# Designing a minibinder for a DUF3127 domain-containing protein

The site on this DUF3127 domain-containing protein poses a mixed chemical problem: its strands and loops place hydrophobic side chains beside charged and polar ones. A binder must cover the former while leaving the latter a partner or access to water.

Target sequence: MNYQGIVKFIGQKESIADGVDKQTIVLEENTDREFKGSLAVDFFRDKIQLLENVKVGDMVTVHLNTRCNESKNQPGRYFNSITCWRIESGAQSAPAQGSNDDLPF

Starting helical minibinder, 81 residues: SNALLMSGLSEQQREIVEDAMGFMEDRVRDPKAKSSELILAVASYALDEMRRHNFSPLHIRLFKRYFRRVLDRFAARRAAQ

Computed backbone of the complex, before any changes:
Amino acid sequence: MNYQGIVKFIGQKESIADGVDKQTIVLEENTDREFKGSLAVDFFRDKIQLLENVKVGDMVTVHLNTRCNESKNQPGRYFNSITCWRIESGAQSAPAQGSNDDLPF
Amino acid sequence: SNALLMSGLSEQQREIVEDAMGFMEDRVRDPKAKSSELILAVASYALDEMRRHNFSPLHIRLFKRYFRRVLDRFAARRAAQ
């Protein structure tokens, strides 16, 4: 799954166990609607280095692993896990047809 | 031992820890599980919940130690496959 947005917030790197770091960013939709959607995205371990050149205000595309987890003690209660494995600067371009060779796909 | 981690928790606090532990232990035992990514995500979510529910710094440290041990057990199982 891909998500595109403006970097609204870059969290501090946190140690969640010995040898395991996490960093979270928040992305906001780049839309002219009054209410803009937003998404918190987690980066674990070596994926944190993908954030080295990322700044608040940047337009990015994040490639996500998403999973819905059911609570073991409260059946029917769910929580989401949203983690990033690849980040790219700018909006992902619309696909070009096969006669155009200036796009990456 | 998990006895110290579970000591002194309210009912709600106990549920938060037990939910995370149960999920992580199921993942360690699942022979099809190839990546620790889901274990990381669940532990991270549990830590955020623990902070929202006023867990002591000691309980947070004990949970992080348990989580580290889960990751070590997962890695050892993967190496044996």

All structures and binding effects here are computational predictions, with no experimental measurement behind them. Each candidate is compared with the parent sequence, the best design up to that point. Edits always refer to the binder.

## 1. L38K/R51P

Problem: What does L38K/R51P do in helix 3?

Solution: The candidate scores about level with the parent sequence, which stays. Position 38 gives up packing against target R67, and position 51 loses its salt bridge to target E14. A new bridge from binder E37 to target R67 may compensate.

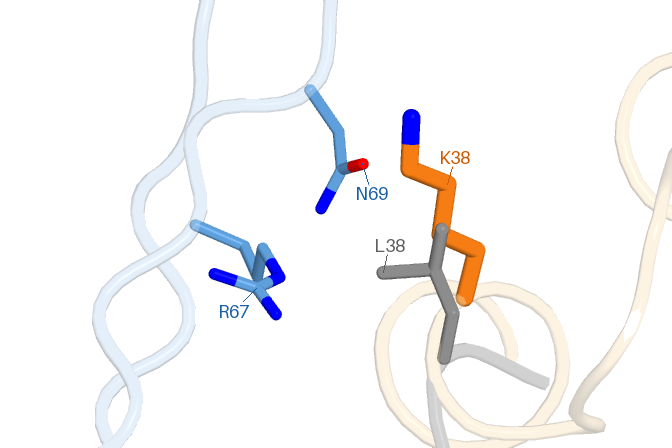
L38K near target R67 and N69, with the old side chain gray, the new one orange and target residues blue. The close-ups each come from a single predicted structure, whose polar contacts are dashed; the text counts only contacts that most of the models share.

## 2. A41V/Y45H

Problem: How does A41V/Y45H, also in helix 3, fare?

Solution: The predicted effect is positive, and both edits carry forward. Alanine only grazes target F44 and S81, whereas valine packs against them. Histidine keeps tyrosine's contact with target F79. Fuller packing at 41 is a plausible cause, although neither edit is tested alone.

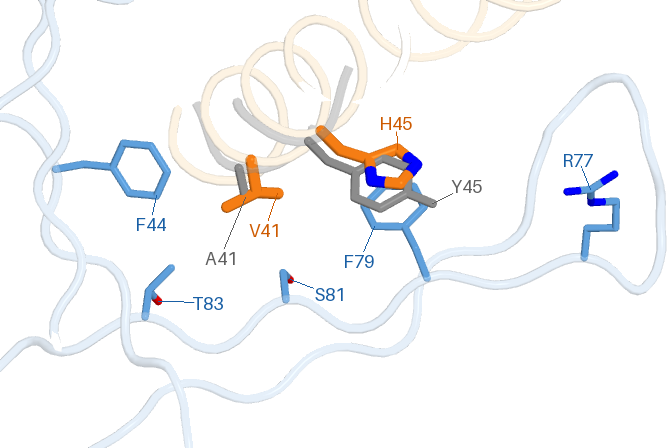
A41V/Y45H among target F44, F79 and S81.

## 3. V41Y

Problem: What follows from V41Y?

Solution: This candidate is expected to be a weaker binder. Tyrosine retains valine's contacts, reaches target R67 and hydrogen-bonds to target T83. However, binder S36 and E37 lose hydrogen bonds to target R45 and T83, respectively, suggesting that the bulky ring displaces its neighbours.

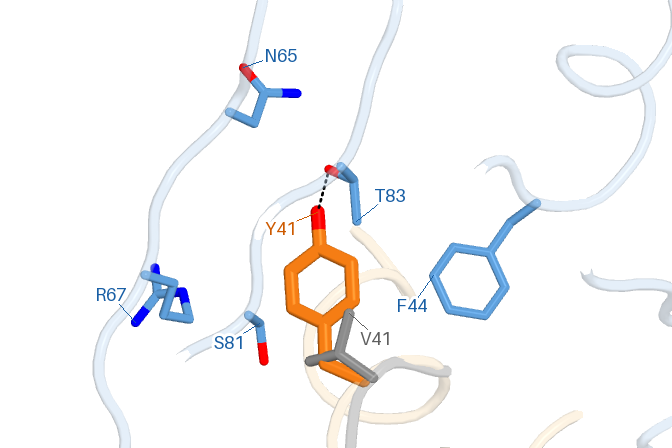
V41Y with target F44, R67, S81 and T83.

## 4. F67M

Problem: How does F67M in helix 4 affect the design?

Solution: It scores below the parent sequence. Both side chains rest on target I16 and A17, so the contacts leave the drop unexplained. A rigid ring may fit this hydrophobic patch better than flexible methionine.

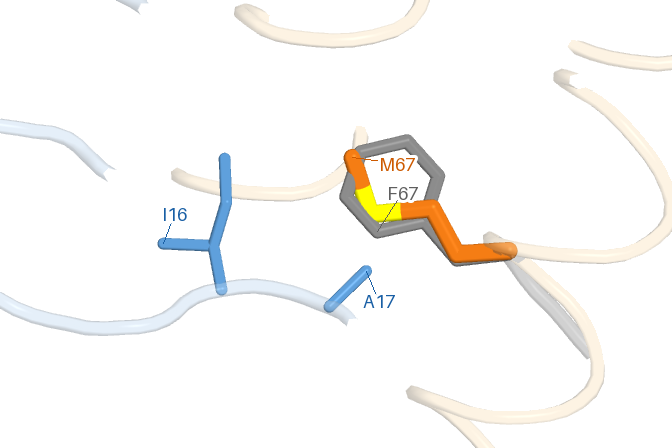
F67M beside target I16 and A17.

## 5. F23L

Problem: What is the effect of F23L in helix 2?

Solution: The candidate is predicted to bind more tightly and becomes the parent sequence. Phenylalanine lies against target E70, S71 and K72, while leucine keeps only K72. Contacts alone do not explain the gain, though a smaller side chain may sit more comfortably beside this polar stretch.

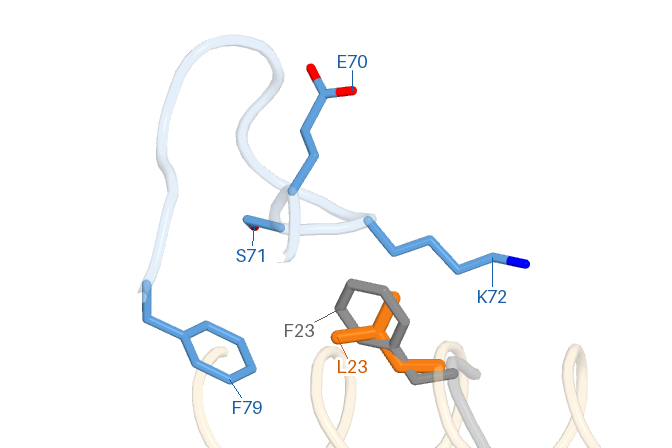
F23L near target E70, S71, K72 and F79.

## 6. D19T/L47M

Problem: What happens with D19T/L47M, in helices 2 and 3?

Solution: The predicted effect is strongly negative. Binder D19 hydrogen-bonds to target S71 and the backbone of K72 and N73, a loop that threonine scarcely reaches. Methionine preserves leucine's packing against target I16. The lost hydrogen bonds are thus the likelier cause, though the edits are not separated.

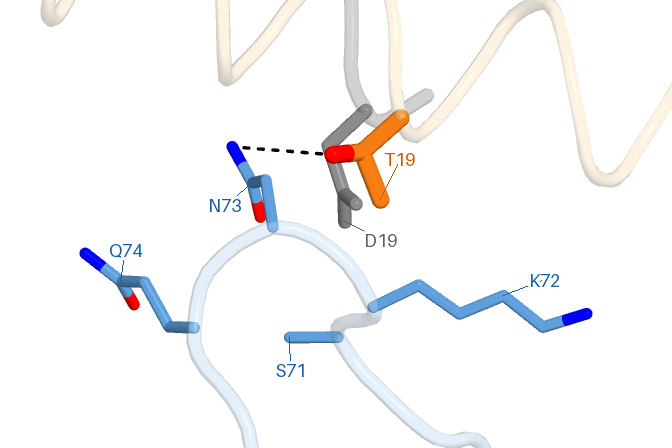
D19T beside target S71, K72 and N73.

## 7. L23F/V41K/K64M

Problem: How does L23F/V41K/K64M, spanning helices 2 to 4, compare?

Solution: It scores far below the parent sequence. Its placement on the target is too uncertain to assign new contacts. The edits reverse the favorable F23L, put a charge where valine meets target F44, and remove the amine that hydrogen-bonds to the backbone of target S15. Any of these could contribute.

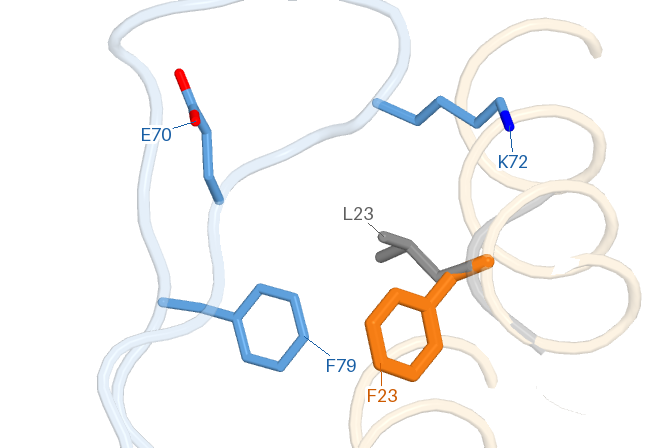
L23F, overlaid on the pose of the parent sequence, with target E70, K72 and F79.

## 8. L23A/F67Y

Problem: What comes of L23A/F67Y?

Solution: A much weaker binder is expected. Alanine largely loses leucine's contact with target K72, and binder S44 stops packing against target K22. Tyrosine still covers target I16 and A17, but its hydroxyl may suit that nonpolar patch poorly. Each edit's share is unknown.

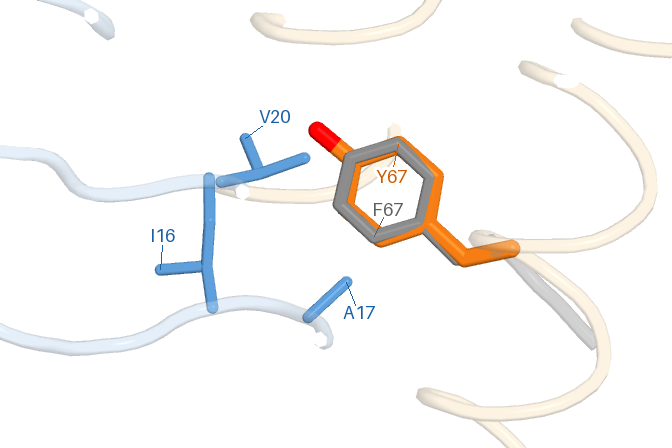
F67Y with target I16, A17 and V20.

## 9. L40E

Problem: What does L40E do in helix 3?

Solution: The predicted effect is negative. Leucine packs against target F44 and R45; glutamate touches target V20 and F44 and forms a salt bridge with R45, which loses its hydrogen bond to binder S36. Partly burying a charge beside hydrophobic residues probably costs more than the bridge returns.

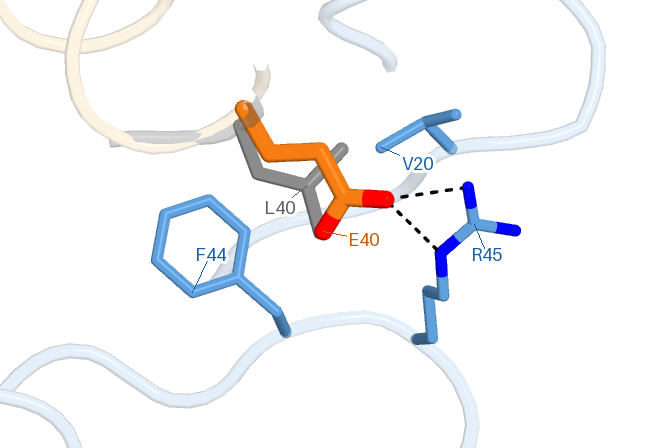
L40E among target V20, F44 and R45.

## 10. E15D

Problem: How does E15D in helix 2 fare?

Solution: The predicted effect is neutral, so the parent sequence stays. The shorter aspartate loses the hydrogen bond to target Q74 and only brushes target N73, suggesting that this bond contributes little.

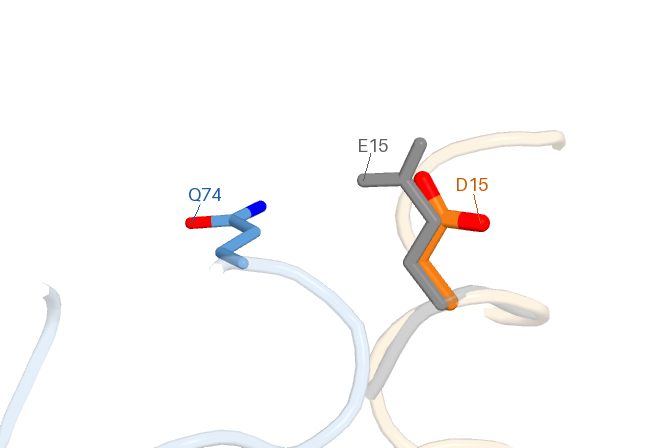
E15D near target Q74.

## 11. D26N/L38S

Problem: What follows from D26N/L38S, in helices 2 and 3?

Solution: The candidate is predicted to bind more weakly. Neutral asparagine forfeits the salt bridge to target K72, and small serine hardly reaches target R67. Either loss may outweigh a new hydrogen bond between binder R27 and target N69.

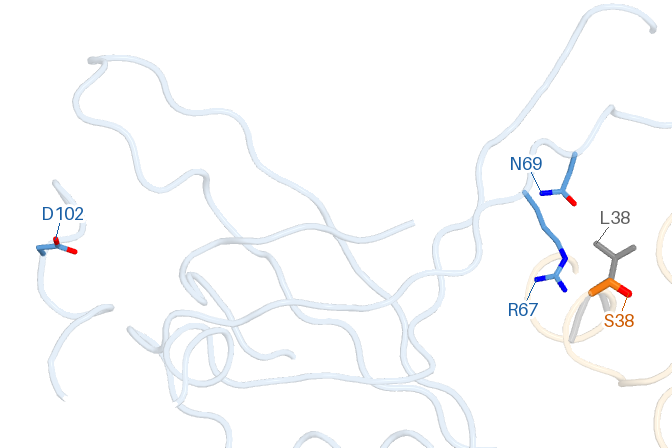
L38S with target R67, N69 and D102.

## 12. R27H/S36D/L38N

Problem: What happens with R27H/S36D/L38N, in helix 2, the following loop and helix 3?

Solution: A stronger binder is expected, and all three edits carry forward. Aspartate turns a hydrogen bond with target R45 into a salt bridge. Asparagine maintains packing against target R67 and adds a hydrogen bond to target N69. Position 27 has no lasting target contact before or after. Better polar pairing probably helps, but no edit is isolated.

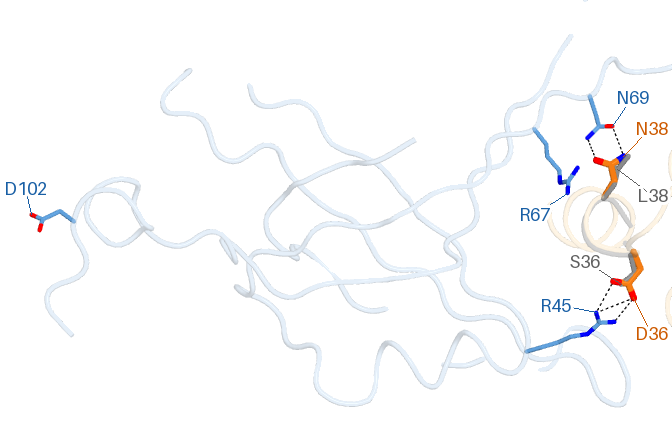
S36D/L38N with target R45, R67 and N69.

## 13. L40K

Problem: What is the effect of L40K?

Solution: Binding is predicted to be much weaker. Lysine keeps leucine's contact with target F44 and reaches target V20, but brings positive charge close to target R45, as binder R68 now does too. Binder E37 also loses its salt bridge to target R67. Repulsion plausibly adds to the cost of burying a charge.

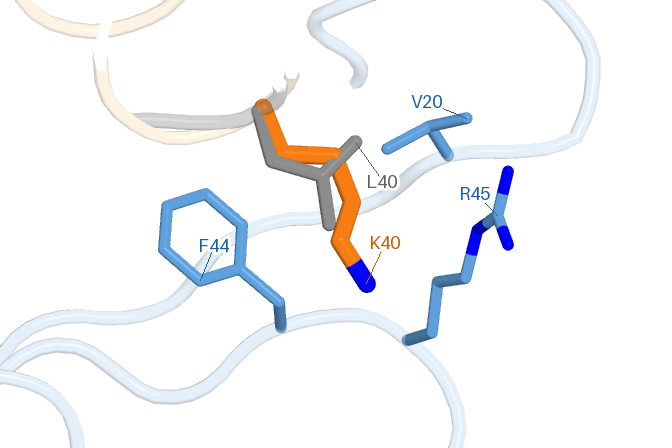
L40K among target V20, F44 and R45.

## 14. E15S/R51H/F67I

Problem: How does E15S/R51H/F67I, across helices 2 to 4, compare?

Solution: It scores about the same as the parent sequence and is not adopted. Serine adds a side-chain hydrogen bond to target N73, and isoleucine keeps the packing against target I16 and A17. Binder positions 51 and 48 lose their salt bridges to target E14 and K22, respectively. These changes may be minor or may cancel.

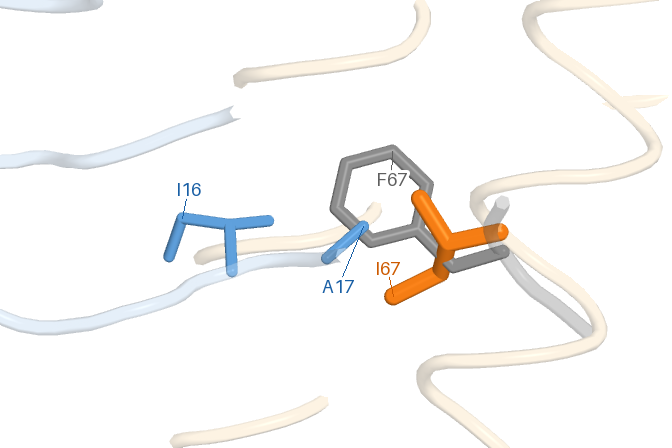
F67I beside target I16 and A17.

## 15. D36M/L40F/K64F

Problem: What comes of D36M/L40F/K64F?

Solution: The predicted effect is large and negative. Methionine gives up the salt bridge to target R45. Binder F64 still touches target I16 but cannot hydrogen-bond to the backbone of target S15. Binder F40 keeps leucine's partners and adds target V20. Added hydrophobic bulk seems a poor exchange for the polar links, though no single edit can be blamed.

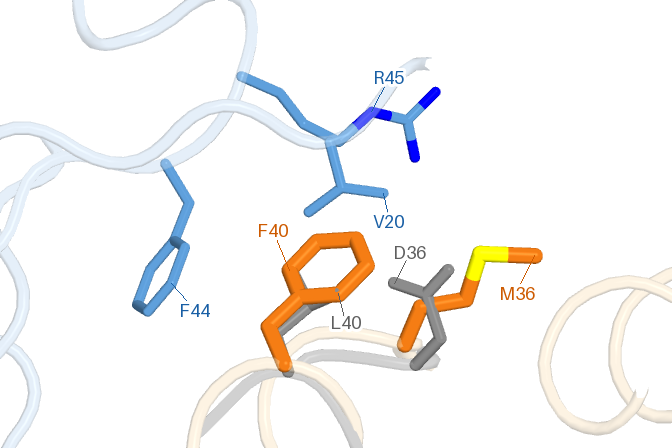
D36M/L40F with target V20, F44 and R45.

## 16. D19W/R68N

Problem: What does D19W/R68N do in helices 2 and 4?

Solution: The candidate scores far below the parent sequence. Tryptophan abandons aspartate's hydrogen bonds to target S71, K72 and N73, lying instead against target Q74, R77 and F79. Binder D26 also loses its bridge to target K72. Asparagine preserves arginine's contacts with target D18, making position 19 the likelier cause.

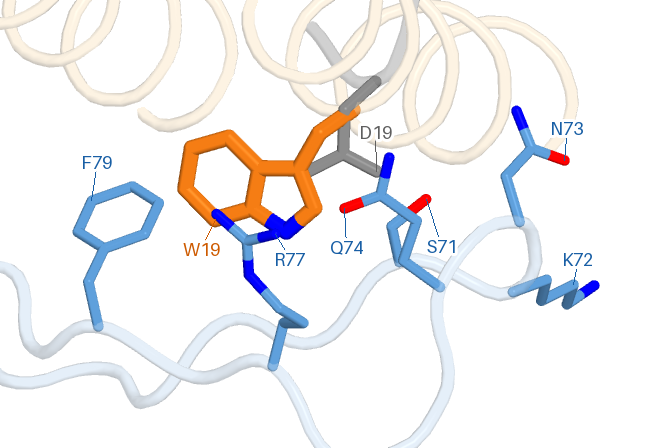
D19W with target S71, K72, N73, Q74, R77 and F79.

## What this target wants from a binder

The best design is candidate 12, carrying F23L/R27H/S36D/L38N/A41V/Y45H. It is predicted to bind far more tightly than the starting design, with a confidently modelled interface.

Final sequence: SNALLMSGLSEQQREIVEDAMGLMEDHVRDPKAKSDENILVVASHALDEMRRHNFSPLHIRLFKRYFRRVLDRFAARRAAQ

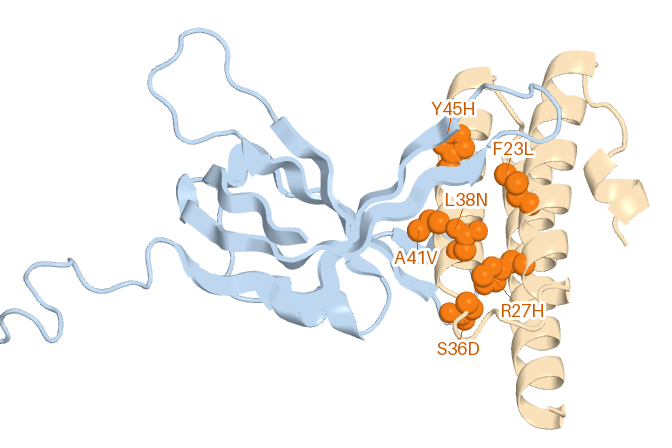
The final complex, with the target pale blue, the binder pale orange and side chains that differ from the start as orange spheres.

The predictions favor moderately sized hydrophobic side chains: binder L40 and V41 against target F44, and binder L23 against target K72 and F79. Binder L47 and F67 cover target I16. At 67, phenylalanine does better than methionine, while isoleucine appears tolerated in combination.

Around this packing, they favor matched polar partners, although the evidence comes from combined edits. Binder D19 hydrogen-bonds to the target's S71–N73 loop, and binder D26, D36 and E37 pair with target K72, R45 and R67, respectively. Binder N38 hydrogen-bonds to target N69, and binder K64 to the backbone of target S15. Binder positions 15 and 51 seem more forgiving.

The predictions argue against either charge at binder position 40, tyrosine at 41, and combinations that strip away the hydrogen bonds at 19 or the salt bridges at 26 and 36.